Mutational analysis of a minibinder against a Roadblock/LC7 domain protein

The starting design was a 77-residue minibinder that laid its first strand alongside a strand of its target, a Roadblock/LC7 domain protein from Rhodobacterales, and rested two helices on the surrounding surface. All structures, and all changes in binding described here, were estimated by computation rather than measured.

Target sequence: MSLSERLDELRHVVPSCTLASFGDISTGLALRTSASDLYKQEYLDEVLRQASANFELSDLMSDDNDLVILAMPDEIRIFVRSLADNPDVVCCICDEASDVSLATRSARNILSDLAGAM

Starting binder sequence: SSKVREIQFVGDYEDPKLKEAAEEIRAGLAKIPKDATDEEIAEAIKEAKRSAFEKSNLSEEEKAEFAEEARKEAFSQ

The predicted pose of the binder on its target:
Amino acid sequence: MSLSERLDELRHVVPSCTLASFGDISTGLALRTSASDLYKQEYLDEVLRQASANFELSDLMSDDNDLVILAMPDEIRIFVRSLADNPDVVCCICDEASDVSLATRSARNILSDLAGAM
Amino acid sequence: SSKVREIQFVGDYEDPKLKEAAEEIRAGLAKIPKDATDEEIAEAIKEAKRSAFEKSNLSEEEKAEFAEEARKEAFSQ
Repeated sequence: MSLSERLDELRHVVPSCTLASFGDISTGLALRTSASDLYKQEYLDEVLRQASANFELSDLMSDDNDLVILAMPDEIRIFVRSLADNPDVVCCICDEASDVSLATRSARNILSDLAGAM
Repeated sequence: SSKVREIQFVGDYEDPKLKEAAEEIRAGLAKIPKDATDEEIAEAIKEAKRSAFEKSNLSEEEKAEFAEEARKEAFSQ
């Protein structure tokens, strides 16, 4: 199953997910995106940069976290990074907080599968 | 193998009513235990938002402004 197909599957199984993007936290660039709407590339890259900034701060504080959740009034952003020695990140945007656990699990599975495919 | 995570509310507001709503959400998020499961985190975020909206008595227009300003702050468009 391709990365694009895996991201599409994430959005299918996570009901309120409107965007699932895979990228590189070292560059802040979105590499593959599944979305229910048309987004400008600038927006997609900004989401990845937001994820990169949060994980860079964690690294400076010597926190080894794999998960950042940004709550907004009508939106939740979930950033999951690989804990392997690679820069992979999955970013999800969901409308409902109730989808946080499913989005997180699905994102971790994608990252684990990519690391295992090496 | 404990997982470390970060949970935060995005939004910086000048309107006192919106600022109070954001502060209420942040207070609710601060109560989430470090060992909370992903499911417990999801429910806590939902409850923090529900409680803040109830306490703040925001109109539908104020709720829309609350969300729009958070999106603008997150991204320039």

Binder Glu6, Gln8 and Val10 formed backbone hydrogen bonds with target Leu67, Ile69 and Ala71. The binder's second helix met the helical surface between target Ala97 and Arg108, while its third covered target Met72, Pro73 and Asp74 and reached Tyr43.

Following Ile45Met and Ala70Pro, the complex showed severely impaired predicted binding. Binder Ile45 had touched target Ala97, and binder Ala70 had lain against target Met72 and Pro73, but the mutant could not be placed reliably. Proline may have disrupted the third helix, although its effect was not isolated.

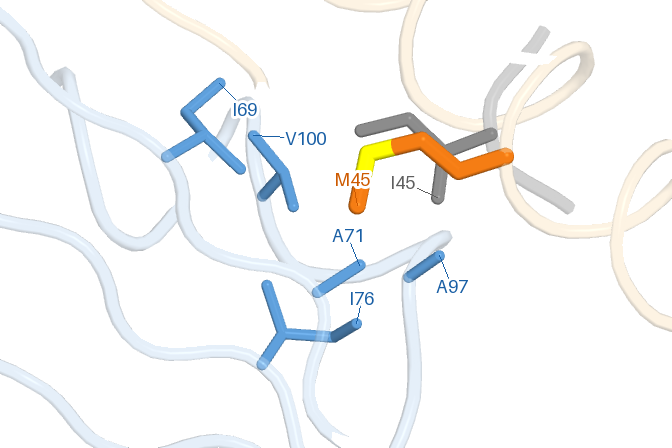
Ile45Met near target Ile69, Ile76 and Ala97, with the old side chain in gray, the new in orange and target residues in blue. Dashes in these pictures mark polar contacts in a single prediction; a bond that most other predictions lack is treated as absent in the text.

Glu6Lys with Ala74Leu was predicted to enhance affinity. Binder Lys6 kept the strand pairing and hydrogen-bonded to target Asn54, which lost its bond to binder Gln8. Where alanine had scarcely reached the target, Leu74 rested against target Gln50, Met72 and Arg77, plausibly filling a gap with nonpolar surface. Binder Asp38 also gained contact with target Thr104. Either mutation could have contributed, and this mutant replaced the starting design as the parent.

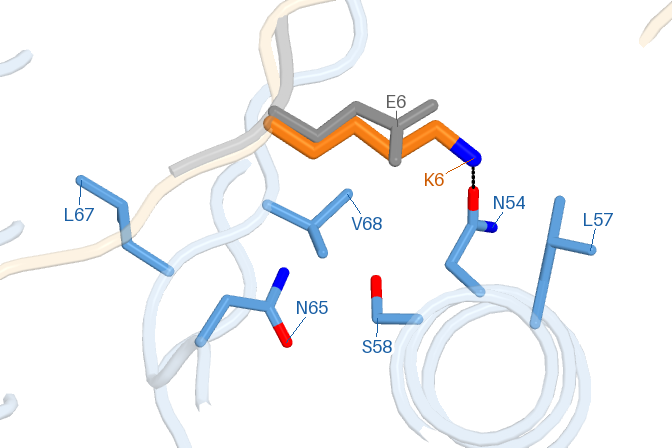
Glu6Lys beside target Asn54, Asn65 and Leu67.

Lys49Phe and Ala67Phe were expected to make the design bind far worse than the parent. Binder Lys49 had hydrogen-bonded to the backbone of target Met72 and Pro73, which a phenyl ring cannot do, and binder Ala67 had adjoined target Asp74. No dependable complex emerged, perhaps reflecting lost polar bonds or crowding at the target loop.

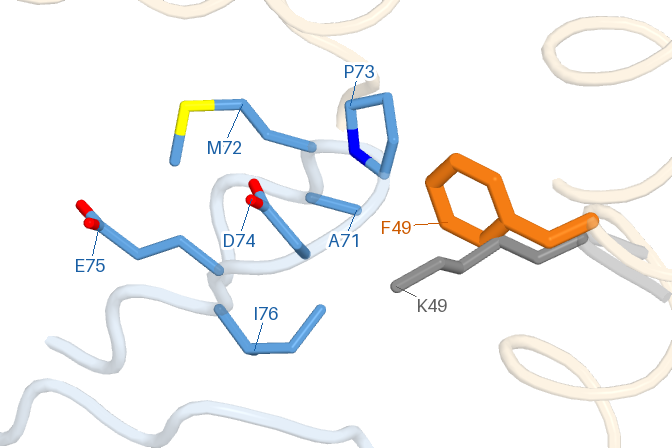
Lys49Phe beside target Met72, Pro73 and Asp74.

After Phe9Ala and Arg71His, modelled binding was greatly weakened, and the binder's position became uncertain. Binder Phe9 had covered target Ala71, Met72 and Pro73, while binder Arg71 had touched target Met72 and formed a salt bridge with Asp74. Alanine offers little packing surface, and the shorter, mostly neutral histidine would probably not sustain the bridge.

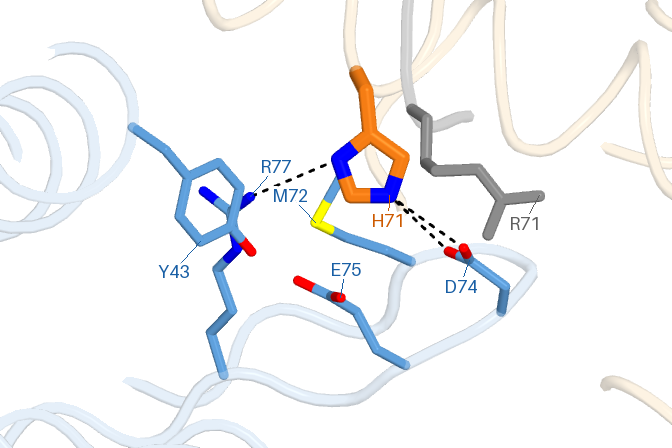
Arg71His near target Met72, Asp74 and Glu75.

The pair Ile7Trp and Ala67Tyr was computed to be strongly affinity-reducing. In the parent, Ile7 met target Ile69 and Ala67 met target Asp74; the mutant had no well-defined binding mode. Both aromatic replacements of binder Ala67 had now accompanied large losses, suggesting limited room, though neither was tested alone.

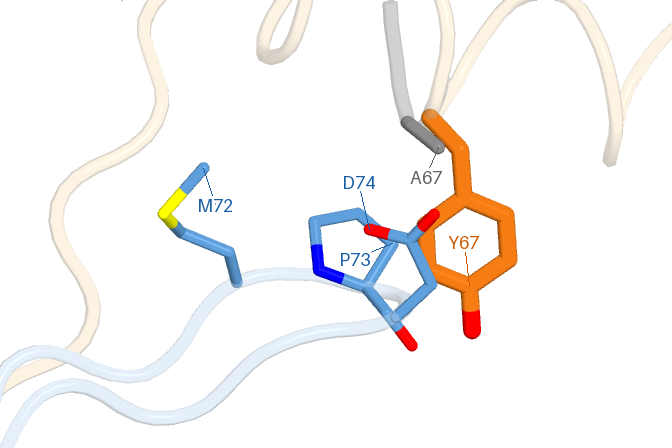
Ala67Tyr, overlaid on the parent's pose, near target Met72, Pro73 and Asp74.

Asp38Phe and Ala70Glu made the design bind much worse in the prediction, which gave no trustworthy arrangement. Binder Asp38 had contacted target Ser101 and Thr104 and paired its charge with Arg108, a pairing unavailable to phenylalanine. Glutamate at binder position 70 would presumably have pressed a charge against the nonpolar target Met72 and Pro73.

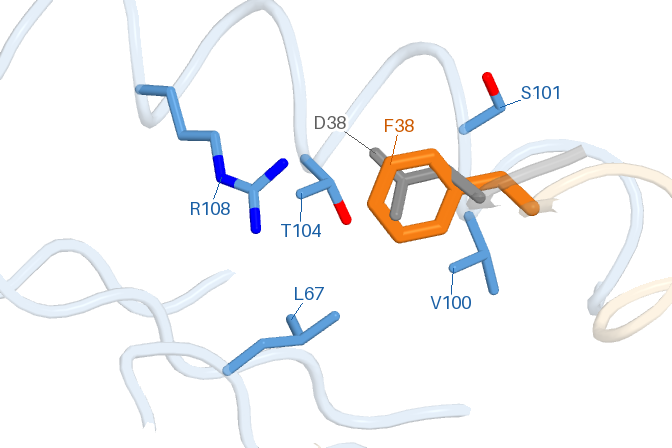
Asp38Phe beside target Ser101, Thr104 and Arg108.

With Phe9Ile and Glu39Met, predicted binding fell steeply, and the mutant's contacts could not be established. Isoleucine, although hydrophobic, may not have matched the ring's coverage of target Ala71 through Pro73. Methionine also removed the charge with which binder Glu39, lying against target Ser101, had formed a salt bridge to target Arg105.

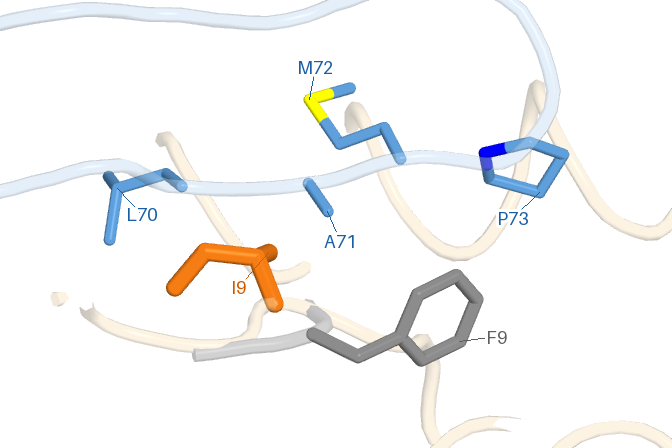
Phe9Ile, superimposed on the parent's pose, with target Ala71, Met72 and Pro73.

Ile45Met combined with Lys49Ile was predicted to reduce affinity sharply. Binder Met45 retained contact with target Ile69 but exchanged Ala97 for Ile76. Binder Ile49 only grazed the target, losing lysine's bonds to the backbone of target Met72 and Pro73, and binder Val10 lost its packing against target Leu70. The missing hydrogen bonds were a plausible cause. That Met45 allowed a defined complex here also pointed toward Pro70 as the greater disruption in the first mutant.

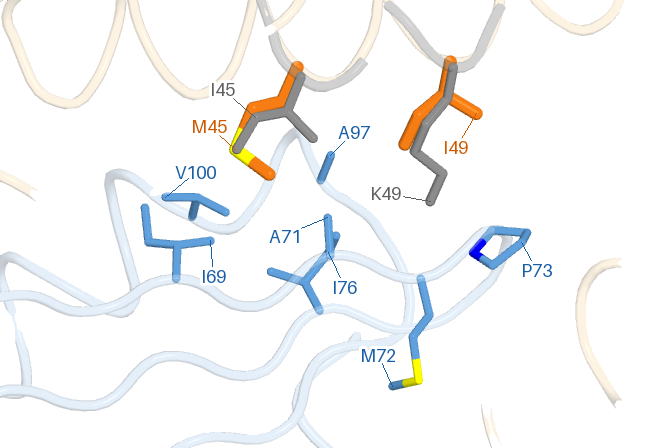
Ile45Met and Lys49Ile among target Ile69, Met72, Pro73, Ile76 and Ala97.

Gln8Leu and Leu74Ala were computed to leave the design a far poorer binder, with no settled placement. The reversion removed the leucine that had met target Gln50, Met72 and Arg77. Binder Gln8 had paired with target Ile69 and Ala71 through its backbone, as leucine also could. Since the starting design had docked with Ala74, these contacts did not fully explain the result.

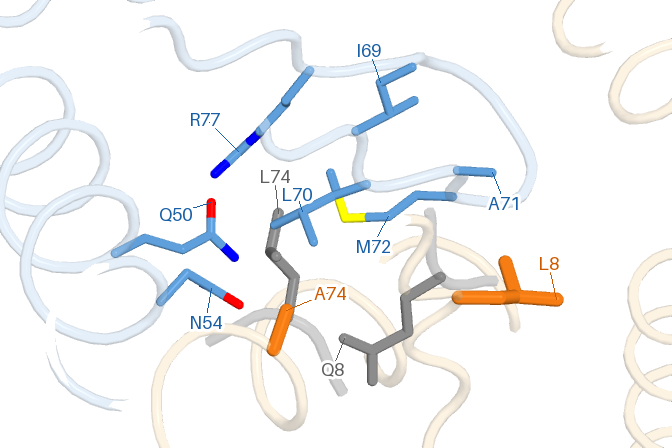
Gln8Leu and Leu74Ala with target Gln50, Asn54, Leu70 and Met72.

Following Ala70Trp and Leu74Tyr, the modelled complex showed much weaker binding and no reliable geometry. Both binder positions had pressed on target Met72, so two large rings may have overfilled the space around it.

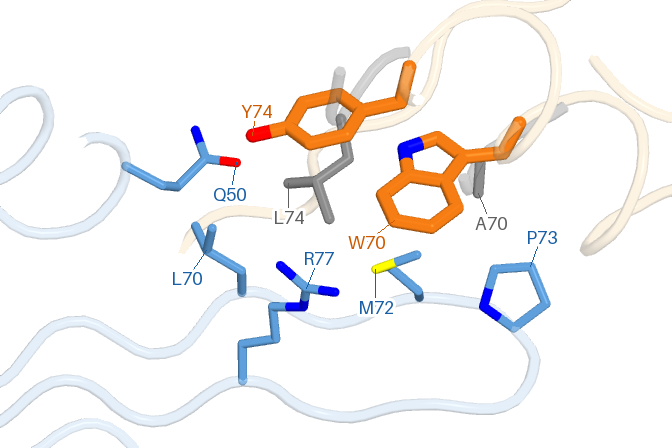
Ala70Trp and Leu74Tyr, placed on the parent's pose, around target Gln50, Met72 and Pro73.

Arg71Trp with Gln77Ser carried a large predicted cost in affinity. Binder Trp71 contacted target Tyr43, Met72 and Glu75, but the salt bridge to Asp74 was gone. Binder Val10 and Ala70 also lost their packing against target Met72. As binder position 77 made no persistent contact in either form, the tryptophan was the likelier cause.

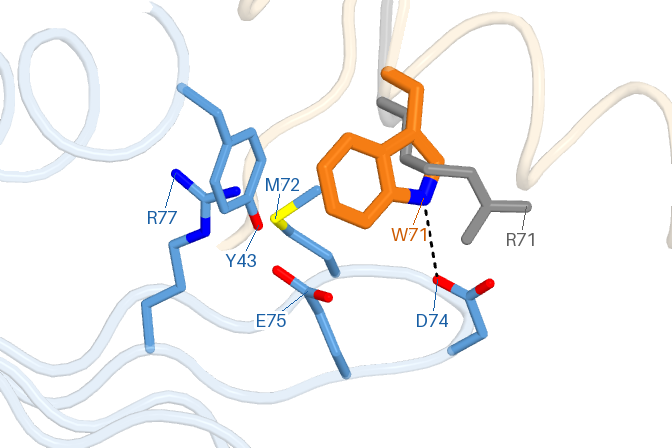
Arg71Trp among target Tyr43, Met72, Asp74 and Glu75.

Lys6Tyr and Phe9Gln were predicted to make the design bind far less well, and its orientation was unresolved. The mutations removed the lysine that bonded to target Asn54 and put a polar amide where a ring had covered target Ala71 through Pro73. Alanine, isoleucine and glutamine at binder position 9 had thus all fared poorly, consistent with a need for phenylalanine, though each came with a second mutation.

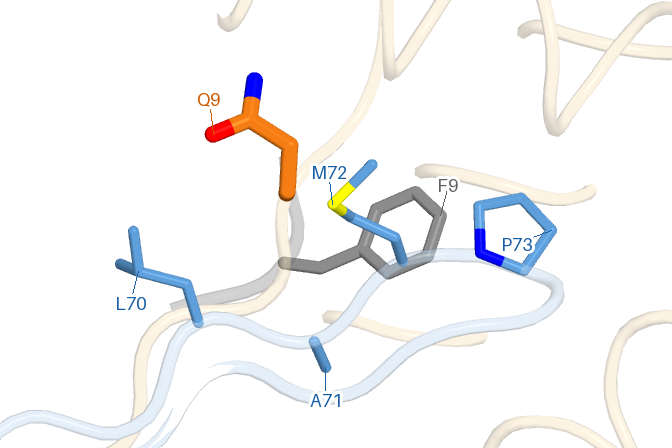
Phe9Gln, overlaid on the parent's pose, beside target Ala71, Met72 and Pro73.

After Lys3Pro and Ala70Ser, the complex showed improved predicted binding. Binder Lys3 had sat close to the similarly charged target Arg108, whereas Pro3 merely brushed target Asp66, so relief of repulsion may have helped. Binder Ser70 preserved the contacts with target Met72 and Pro73, apparently being small enough to fit. Both mutations were carried forward into the new parent.

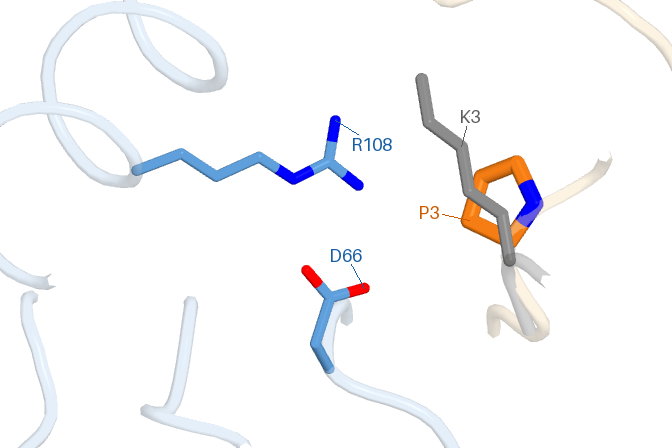
Lys3Pro with target Asp66 and Arg108.

Asp38Pro together with Phe75Tyr was computed to lower affinity greatly. Binder Pro38 still touched target Ser101 but lost Thr104 and the salt bridge to Arg108, while binder Tyr75 kept target Tyr43 but lost Glu46. Binder Val10, Ser70 and Arg71 all ceased to pack against target Met72, suggesting a wider shift that a new bridge from binder Arg71 to target Glu75 did not offset.

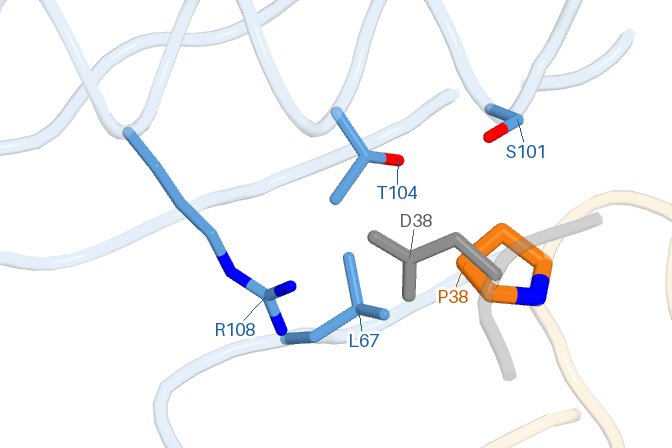
Asp38Pro near target Ser101, Thr104 and Arg108.

Val4Lys and Arg5Phe were expected to make the design bind better, and this mutant became the parent. Binder Lys4 gave up valine's close contact with target Asn65, while binder Phe5 lay against target Leu67 as arginine had, probably suiting that nonpolar partner better. Nearby, binder Ser2 gained hydrogen bonds to the backbone and side chain of target Asp64, and binder Pro3 met target Asp63. These gains may have outweighed the loss of the bond between binder Lys6 and target Asn54.

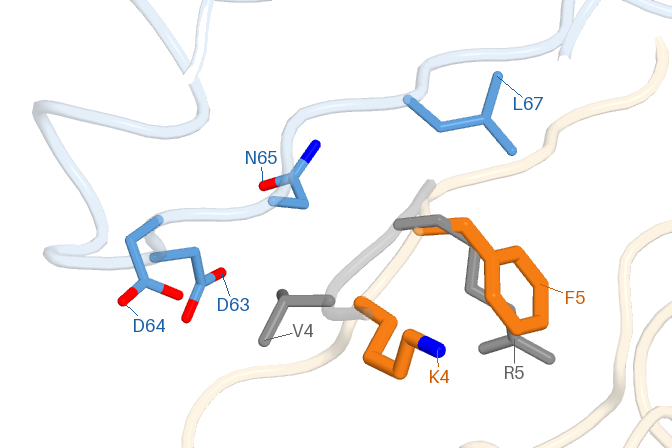
Val4Lys and Arg5Phe beside target Asp63, Asp64, Asn65 and Leu67.

Following Phe5Lys and Leu74Met, predicted binding was heavily impaired. Binder Lys5 still touched target Leu67 and added a backbone hydrogen bond to Asn65. Binder Met74 kept leucine's partners, adding target Leu70 and a backbone bond to Gln50, and binder Lys6 regained target Asn54. However, binder Ser2 and Pro3 lost their hold on target Asp64 and Asp63. That anchor may have mattered more than the additions, but the contacts did not readily explain so large a decline.

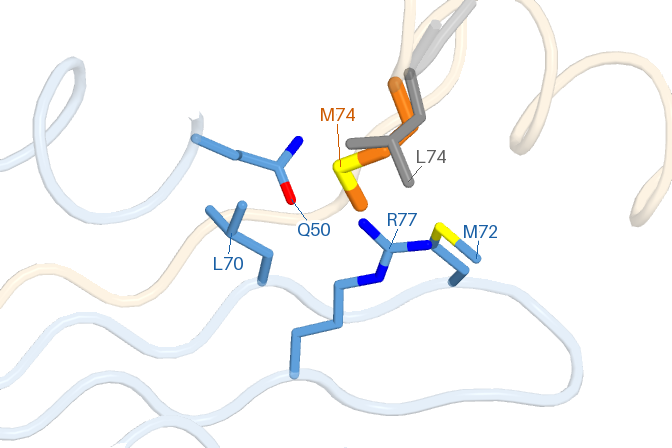
Leu74Met among target Gln50, Leu70, Met72 and Arg77.

The best design was therefore the parent carrying Lys3Pro, Val4Lys, Arg5Phe, Glu6Lys, Ala70Ser and Ala74Leu. It was predicted to bind far better than the starting design, through a confidently modelled interface in which binder Lys6 formed a salt bridge with target Asp63.

Final binder sequence: SSPKFKIQFVGDYEDPKLKEAAEEIRAGLAKIPKDATDEEIAEAIKEAKRSAFEKSNLSEEEKAEFAEESRKELFSQ

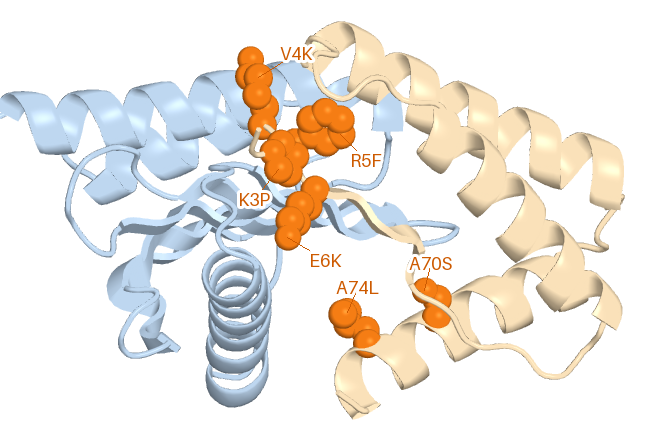
The final complex, with the target in pale blue, the binder in pale orange and side chains that differ from the start as orange spheres.

Overall, the predictions favored a binder strand paired through positions 6, 8 and 10 with target Leu67, Ile69 and Ala71. Around target Met72 and Pro73, they favored binder phenylalanine at 9, a hydrogen-bonding lysine at 49, a small residue at 70 and leucine at 74. Complementary charges bordered this core, with binder Asp38, Glu39, Arg71 and Lys6 facing target Arg108, Arg105, Asp74 and Asp63, respectively. At the binder's amino terminus, they favored an uncharged position 3 and a hydrophobic position 5, with Ser2 reaching target Asp64. Because mutations came in pairs, these individual preferences remained inferences. The predictions argued against removing salt bridges, replacing binder Phe9 or Lys49, introducing proline at 38 or 70, and placing bulky rings at 7, 67, 70 or 71.